# Lipopolysaccharide heptosyltransferase 1 and an antibody Fv: mutations and their predicted effects

Target, lipopolysaccharide heptosyltransferase 1 from Pasteurellaceae (possibly a single domain): MIFFHSTTRDEKHWLEQEWKNLIEKMTALSVQIRLPWGNEKEKARAERLAQGKANVVVLPHLSLTDLAQQIAASQAVVSVDTGLAHLTAALDKPNITLYGATDPKLIGCYGKNQQYLFASNMAEISAEQVFSMLESRLNCCQ

Starting antibody Fv, with VH and VL each numbered sequentially along the chain shown: VH: EVQLVESGGGLVQPGGSLRLSCAASGFTFSSYNMVWVRQAPGKGLEWVAFINYKFGLTYYADTMKGRFTISRDNSKNTLYLQMNSLRAEDTAVYYCTRVDEDGIILEVWGQGTLVTVSS VL: DIQMTQSPSSLSASVGDRVTITCSASSSVYDVYWYQQKPGKSPKPWIYRTSNLESGVPSRFSGSGSGTDFTLTISSLQPEDFATYYCQHYNGPRWTFGQGTKVEIK

A model of the two together, with the target as the first chain:
Amino acid sequence: MIFFHSTTRDEKHWLEQEWKNLIEKMTALSVQIRLPWGNEKEKARAERLAQGKANVVVLPHLSLTDLAQQIAASQAVVSVDTGLAHLTAALDKPNITLYGATDPKLIGCYGKNQQYLFASNMAEISAEQVFSMLESRLNCCQ
Amino acid sequence: EVQLVESGGGLVQPGGSLRLSCAASGFTFSSYNMVWVRQAPGKGLEWVAFINYKFGLTYYADTMKGRFTISRDNSKNTLYLQMNSLRAEDTAVYYCTRVDEDGIILEVWGQGTLVTVSS
Amino acid sequence: DIQMTQSPSSLSASVGDRVTITCSASSSVYDVYWYQQKPGKSPKPWIYRTSNLESGVPSRFSGSGSGTDFTLTISSLQPEDFATYYCQHYNGPRWTFGQGTKVEIK
């Protein structure tokens, strides 16, 4: 799976503890998680999320073409509100996009494999909600 | 020293039931995800079922869904497969497997137990 | 579901031959895993994450590939290499195996 954990605005970030909680659940399912990054701050966040987790891989710095190949080979994506969620939708990969301050109907990714969670702020979105949606797709994905 | 030993296989009629057991030793059973894989005589490997160590989550191949139940008893270091409504195509050697701690490799395999479904 | 198709289903080769087994996925995957199974024995992990040899696997084995096309190669076939080889993809929590490739003595 790919986690797009970083975006340009702080209020659009999901809490690092919620990412860590989700990673714990995915680790228990033997799911490999790949973390892309575009700058040193994002790399540092990815490294904190991957710490002590052998199933979590901080990717090398990737071109957009290489990143599209990573998405195409993934089983699913969880993303914050970022342009990379739209790339995932264009590749028709299963994706859950998290919206904390923006109505997904105004900006959202559309497609039959695209889901979203919306709350008035990102702190209200829990790892359990995300996991429940992912588990539904793990049971029905081909 | 790490061992998985399957038992409970045998001859059963179509529509019958069997419960397979897998006794684990030499490792902390409660810390590992476990899998059943089967192999029909002269055929390839087929994944059957998965059970998670931490949350008790279970998943099945589509052809076994609703007929087979994977379970574990961590106090007895034992994995189970309850097989109901057995069909001739369920005839296979059933392997108990341990998933590696931080990965997806089926790293430890038992010797298998043969299930034969025949009238 | 991702289908894993191995080619050939079986092959006959002589000791010292170079052998290549292919594994094709129905859609793009990150990695494949290979297992070796000898007659009457349980499978063994052989190659992980496409190209990494498991402990004790001889260096004449190699794995490669990306996207949908993957290979297992034996550079110089030895008598102990006659077995069935399975490729496998993990789409958590589901394991999908290829149908196997049997390598036999000519």

The structures and outcomes below are computed, not measured, and real binding may differ.

1. The first variant combines VH F55W, in CDR-H2, with VL Y90F, in CDR-L3. Together, these mutations seem to help, by prediction. F55 packs against target K25 and A28; W55 keeps both and adds target L29 and F131. Y90 gives up its hydrogen bond to the backbone of target L29, while F90 still touches S30 and gains Q32. Tryptophan's larger aromatic surface may outweigh the lost hydrogen bond, but the pair is not separated here. Both mutations enter the parent sequence.

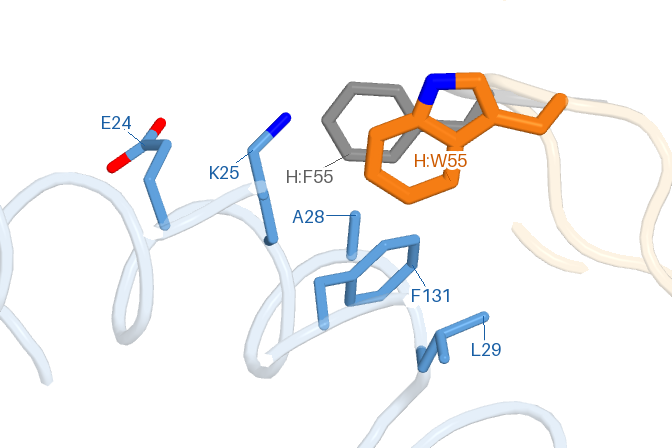
VH F55W, with the old side chain in gray, the new one in orange and target residues E24, K25, A28, L29 and F131 in blue. Each close-up shows one of several predicted models, with close polar atoms joined by dashes; some don't hold up in repeat predictions, and the text doesn't count them.

2. The next variant pairs VH Y59R, in CDR-H2, with VL R49Y, in CDR-L2. The combination is likely a setback, according to the model. Y59 hydrogen-bonds to target E135 and packs against L138 and N139. R59 instead hydrogen-bonds to the backbone of L138 and touches L138 and Q142. Y49 gains a hydrogen bond to the backbone of target A54, where R49 made only slight contact. Losing the tyrosine's aromatic surface and its bond to E135 may cost more than the new contacts return. The parent sequence stays unchanged.

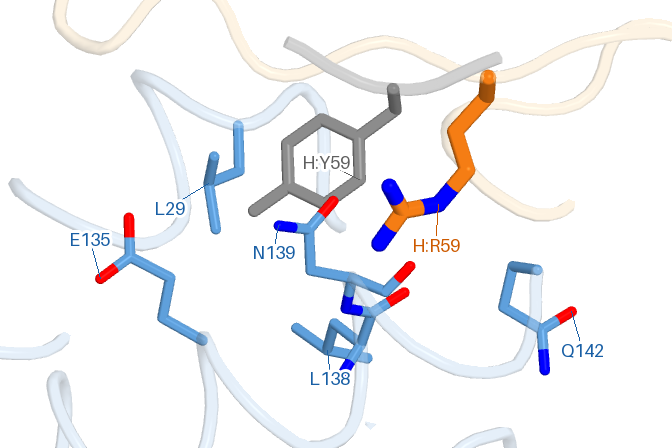
VH Y59R beside target residues L29, E135, L138, N139 and Q142.

3. Here VH G103S, in CDR-H3, is joined by VL Y30R, in CDR-L1. Within the binder, the paired change is predicted to decrease affinity for the target by a large margin. In the parent, the backbone of G103 hydrogen-bonds to target S30, and Y30 packs against target R34, Q70, A73 and S74 while bonding to the backbone of Q70. The variant has no reliably predicted placement, so its contacts cannot be compared. One plausible problem is R30's positive charge near target R34. The parent sequence is kept.

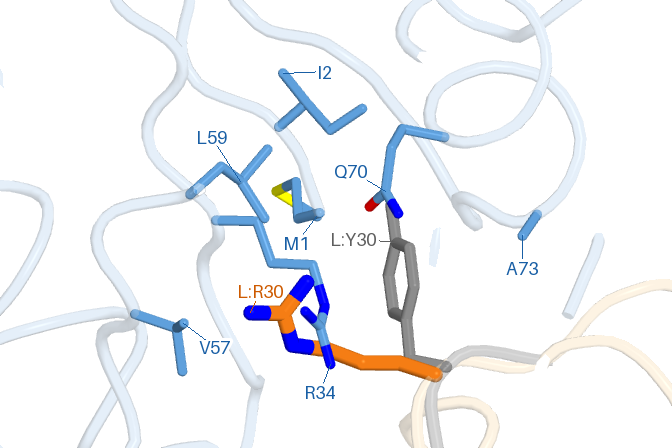
VL Y30R, with the variant laid onto the earlier design's pose, near target residues M1, I2, R34, V57, L59, Q70 and A73.

4. This variant carries one mutation, VH Y59I, in CDR-H2. Computed Y59I against the parent sequence; the predicted outcome is negative for binding. Y59 bonds to target E135 and packs against L138 and N139, whereas I59 reaches only L138. Isoleucine has neither a hydroxyl nor an aromatic ring, which probably explains the thinner contact. Y59 therefore stays.

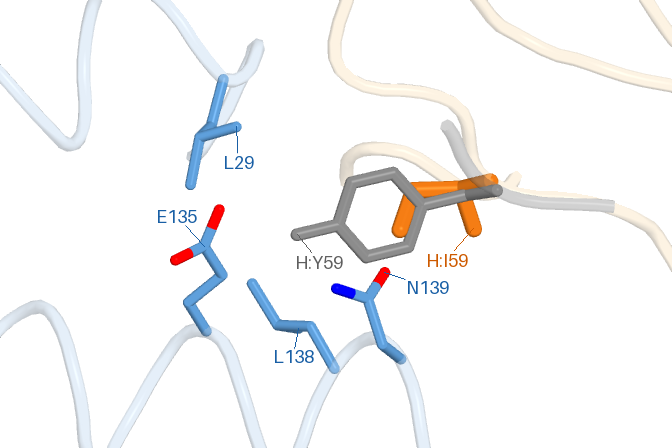
VH Y59I beside target residues L29, E135, L138 and N139.

5. Two mutations come together next: VH L57R, in CDR-H2, and VL F90K, in CDR-L3. After them, the binder likely binds much more loosely, by prediction. L57 packs against target L29 and E135, and F90 against S30 and Q32. The model finds no dependable arrangement for the variant. Placing a charge where L57 meets greasy L29 may be unfavorable, though the pair leaves each mutation's share unknown. The parent sequence does not change.

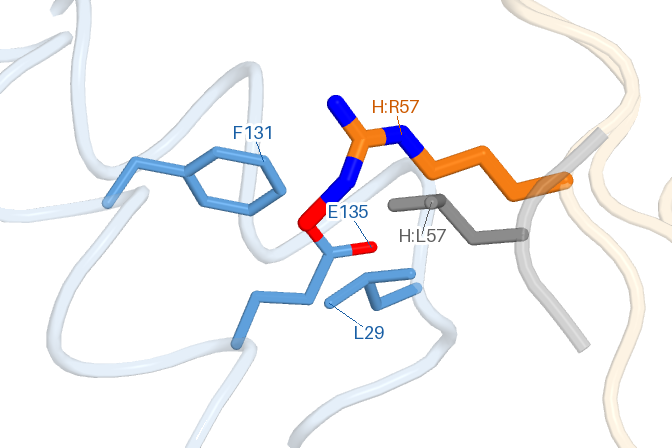
VH L57R beside target residues L29, F131 and E135.

6. The mutation here is VH D102T, in CDR-H3. The D102T change seems to do nothing clear in the prediction. D102 packs against target A54; T102 only grazes A54 and N55. Elsewhere, VH N52 loses its hydrogen bond to the backbone of target A28. These losses would suggest weaker binding, so the contacts do not explain the flat result. D102 remains in the parent sequence.

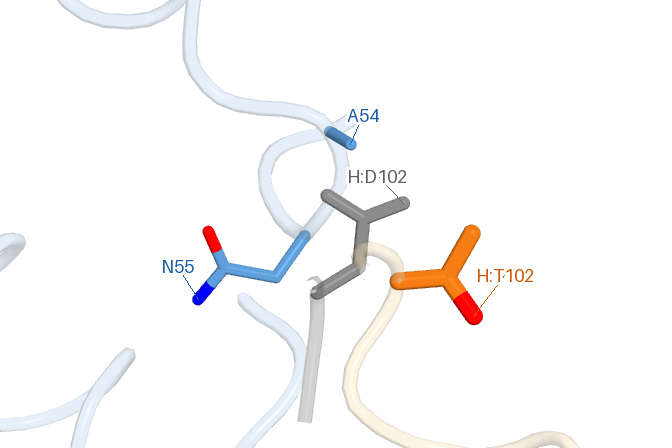
VH D102T beside target residues A54 and N55.

7. This variant joins VH T58S, in CDR-H2, to VL P93F, in CDR-L3. The pair is likely a large setback, by prediction. T58 makes only slight contact with target N139, while P93 packs against L138. The variant's placement is too uncertain to read new contacts. Phenylalanine's extra bulk may be hard to fit at position 93, but T58S was not tested apart from it. Neither mutation is carried forward.

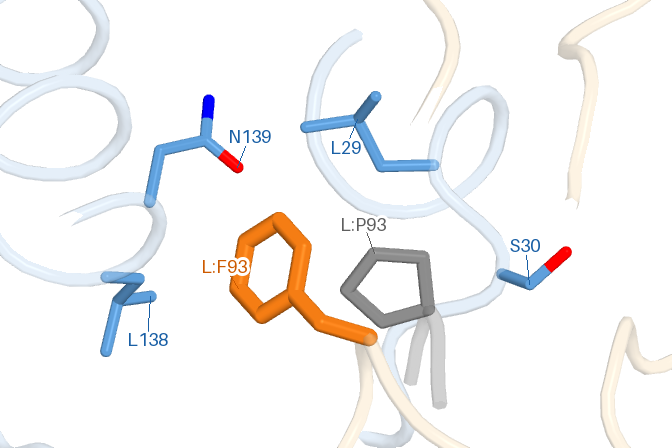
VL P93F beside target residues L29, S30, L138 and N139.

8. A single mutation follows: VL R49I, in CDR-L2. Within the binder, the R49I change is not predicted to alter affinity for the target appreciably. R49 lies at the edge of the interface, lightly touching target A54 and V57, and I49 has no lasting contact. With so little contact to lose, a flat result is reasonable. R49 stays.

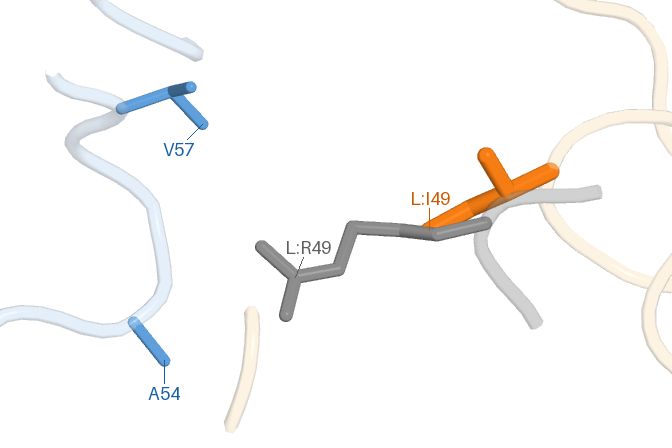
VL R49I beside target residues A54 and V57.

9. Position 102 in CDR-H3 is revisited with VH D102F. Computed D102F against the parent sequence; the predicted outcome is positive for binding. D102 touches only target A54, while F102 packs against both K53 and A54. VL Y30 also gains contact with target I2. Phenylalanine probably helps by offering a broader nonpolar surface than aspartate. F102 joins the parent sequence.

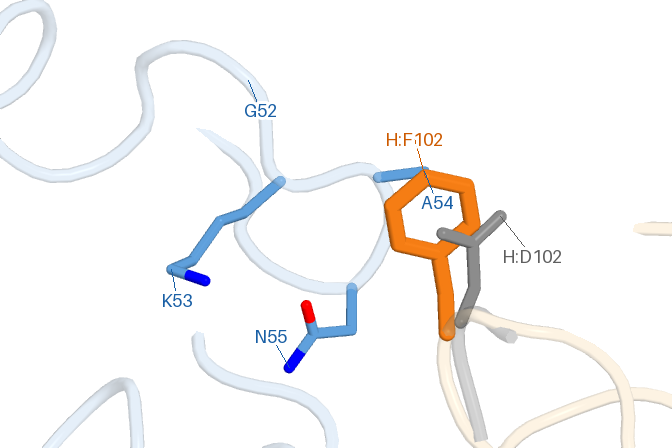
VH D102F beside target residues G52, K53, A54 and N55.

10. The next variant combines VH N33G, in CDR-H1, with VH F50E, in CDR-H2. After these mutations, the binder likely binds far more loosely, by prediction. N33 hydrogen-bonds to target S30 and the backbone of A28, and F50 packs against L29 and S30. No trustworthy placement emerges for the variant. Glycine has no side chain to replace N33's bonds, and glutamate puts a charge near L29; either or both could matter. The parent sequence is retained.

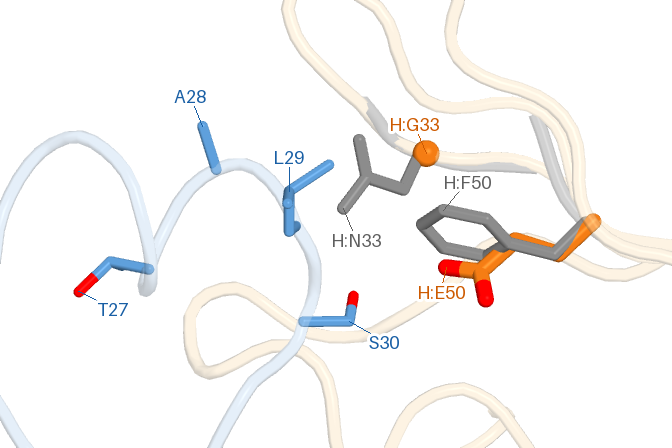
VH N33G and F50E, with the variant laid onto the earlier design's pose, near target residues T27, A28, L29 and S30.

11. The mutation tested here is VL R94N, in CDR-L3. The R94N change seems to hurt, by prediction. R94 hydrogen-bonds to the backbone of target L138, but N94 makes no stable contact. VH F102 gains target N55, while VH F50, N52 and L57 all lose contact with L29. Asparagine is shorter, so it may simply fail to reach the target. R94 stays.

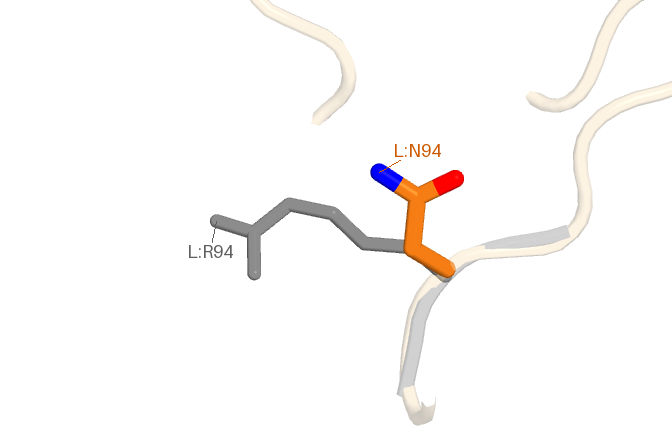
VL R94N, with the old binder laid onto the new pose and no target residue close enough to be drawn.

12. This variant brings together VH N33P, in CDR-H1, and VH W55F, in CDR-H2. The pair is likely a severe setback, by prediction. N33 bonds to target S30 and the backbone of A28; W55 packs against K25, A28, L29 and F131. The variant cannot be placed with confidence. Proline's side chain cannot replace N33's hydrogen bonds, a likely contributor, but this pair cannot apportion the damage. Neither mutation is kept.

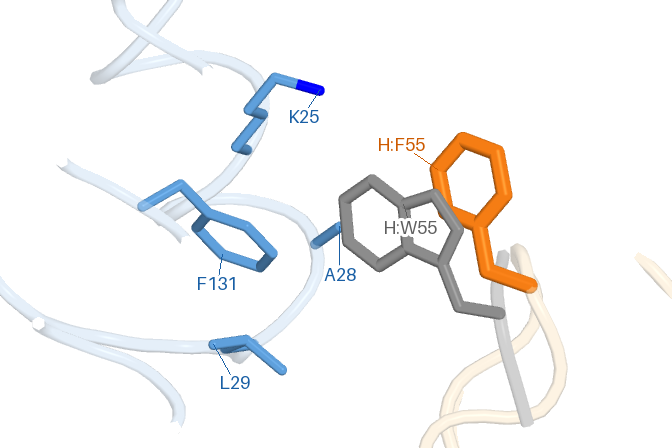
VH W55F, from the variant that also carries N33P, beside target residues K25, A28, L29 and F131.

13. VL N91T, in CDR-L3, is tested alone. Within the binder, the N91T change is not predicted to alter affinity for the target clearly. N91 both hydrogen-bonds to and packs against target Q75; T91 keeps only the packing. VL P93 also loses contact with L138. The retained contact with Q75 may be enough to hold binding level. N91 remains in the parent sequence.

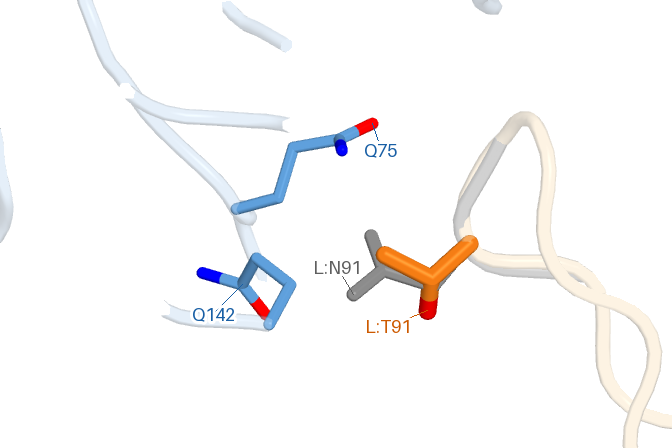
VL N91T beside target residues Q75 and Q142.

14. Now VH W55F, in CDR-H2, is made on its own. Computed W55F against the parent sequence; the predicted outcome is strongly negative for binding. W55 touches target K25, A28, L29 and F131, while F55 keeps only K25 and F131. VH F50 also loses L29. Phenylalanine's smaller aromatic surface probably covers this patch less well. Since nothing else changes, the predicted loss belongs to this mutation, and W55 stays.

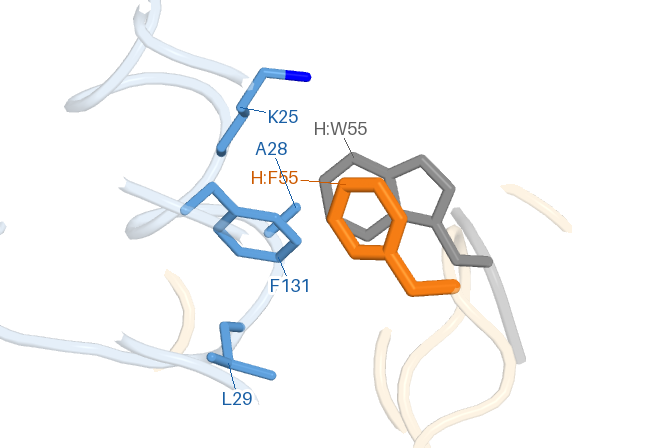
VH W55F as a single mutation beside target residues K25, A28, L29 and F131.

15. The next pair is VH L57P, in CDR-H2, with VL P93E, in CDR-L3. After these mutations, the binder likely binds far more loosely, by prediction. L57 packs against target L29 and E135, and P93 against L138. The model gives no reliable placement for the variant. Glutamate's charge may suit nonpolar L138 poorly, but L57P could be equally responsible. The parent sequence is unchanged.

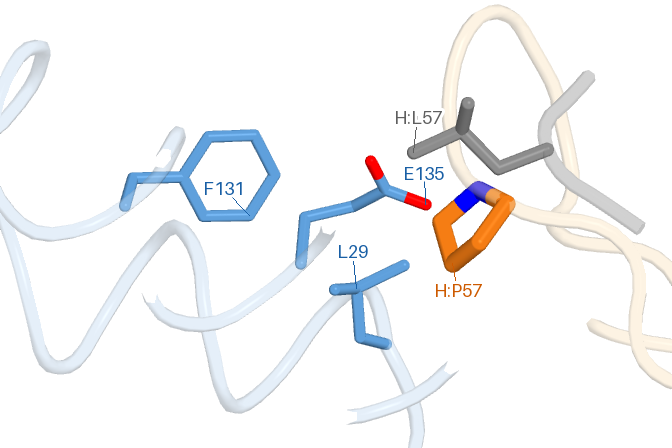
VH L57P, with the variant laid onto the earlier design's pose, near target residues L29, F131 and E135.

16. This variant pairs VL Y30F, in CDR-L1, with VL N91W, in CDR-L3. Together, the changes seem to help, by prediction. F30 loses the hydrogen bond to the backbone of target Q70 but keeps its packing against I2, R34, Q70, A73 and S74. W91 exchanges a bond to Q75 for one to the backbone of A73, and packs against S74 as well as Q75. VL S28 also gains A72 and A73, and VH F102 gains N55. Tryptophan's larger surface may contribute, though the two mutations are not separated. Both enter the parent sequence.

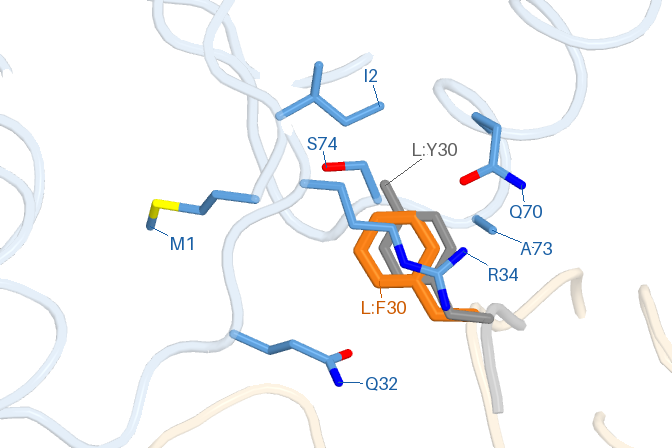
VL Y30F beside target residues M1, I2, Q32, R34, Q70, A73 and S74.

17. Position 94 in CDR-L3 returns with VL R94Y. The R94Y change is likely a wash, by prediction. In the current parent, R94 packs against target Q142. Y94 keeps that contact and adds a hydrogen bond to the backbone of L138, while VL S28 loses A72. Tyrosine is large enough to preserve contact here, which may explain the level result. R94 is kept.

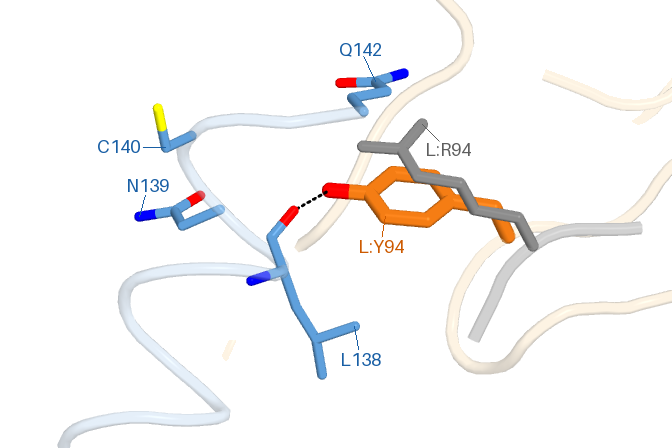
VL R94Y beside target residues L138, N139, C140 and Q142.

The overall best design is the parent sequence after VL Y30F and N91W joined VH F55W, VH D102F and VL Y90F. It is predicted to bind far better than the starting Fv: VH: EVQLVESGGGLVQPGGSLRLSCAASGFTFSSYNMVWVRQAPGKGLEWVAFINYKWGLTYYADTMKGRFTISRDNSKNTLYLQMNSLRAEDTAVYYCTRVDEFGIILEVWGQGTLVTVSS VL: DIQMTQSPSSLSASVGDRVTITCSASSSVFDVYWYQQKPGKSPKPWIYRTSNLESGVPSRFSGSGSGTDFTLTISSLQPEDFATYYCQHFWGPRWTFGQGTKVEIK

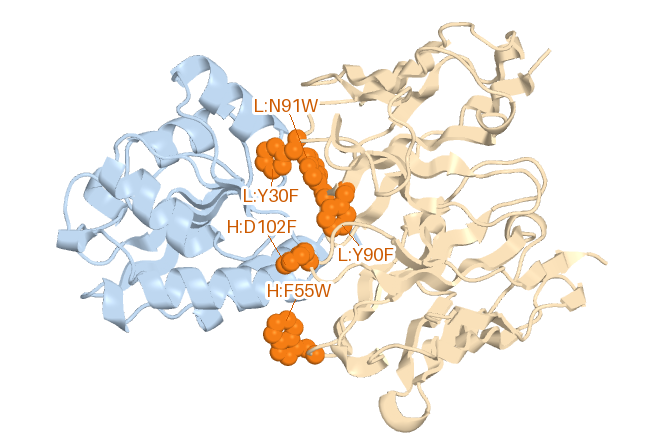
The whole final complex, with the target in pale blue, the binder in pale orange and the side chains that differ from the start as orange spheres.

What this target wants from a binder

The predictions favor a broad aromatic side chain at VH 55, covering target K25, A28, L29 and F131. Tryptophan has the clearest support, because returning it to phenylalanine alone brings a large predicted loss. At VH 59, tyrosine is favored for its contacts with E135, L138 and N139; isoleucine alone does worse, as does arginine in a pair. At VH 102, phenylalanine outperforms aspartate against K53 and A54, while threonine merely matches aspartate.

On VL, aromatic residues at 30, 90 and 91 belong to the favored design, but their gains came in pairs, so their separate values remain uncertain. At VL 94, arginine and tyrosine score alike and asparagine worse, favoring a side chain long enough to reach the target. VL 49 tolerates isoleucine, so it appears to matter little.

Keeping N33, F50 and L57 on VH and P93 on VL is the cautious choice. Every variant changing them is predicted to be far worse, though always with a second mutation. The main things to avoid are trimming the aromatic surface at VH 55 or 59 and, more tentatively, placing charges beside target L29 or L138.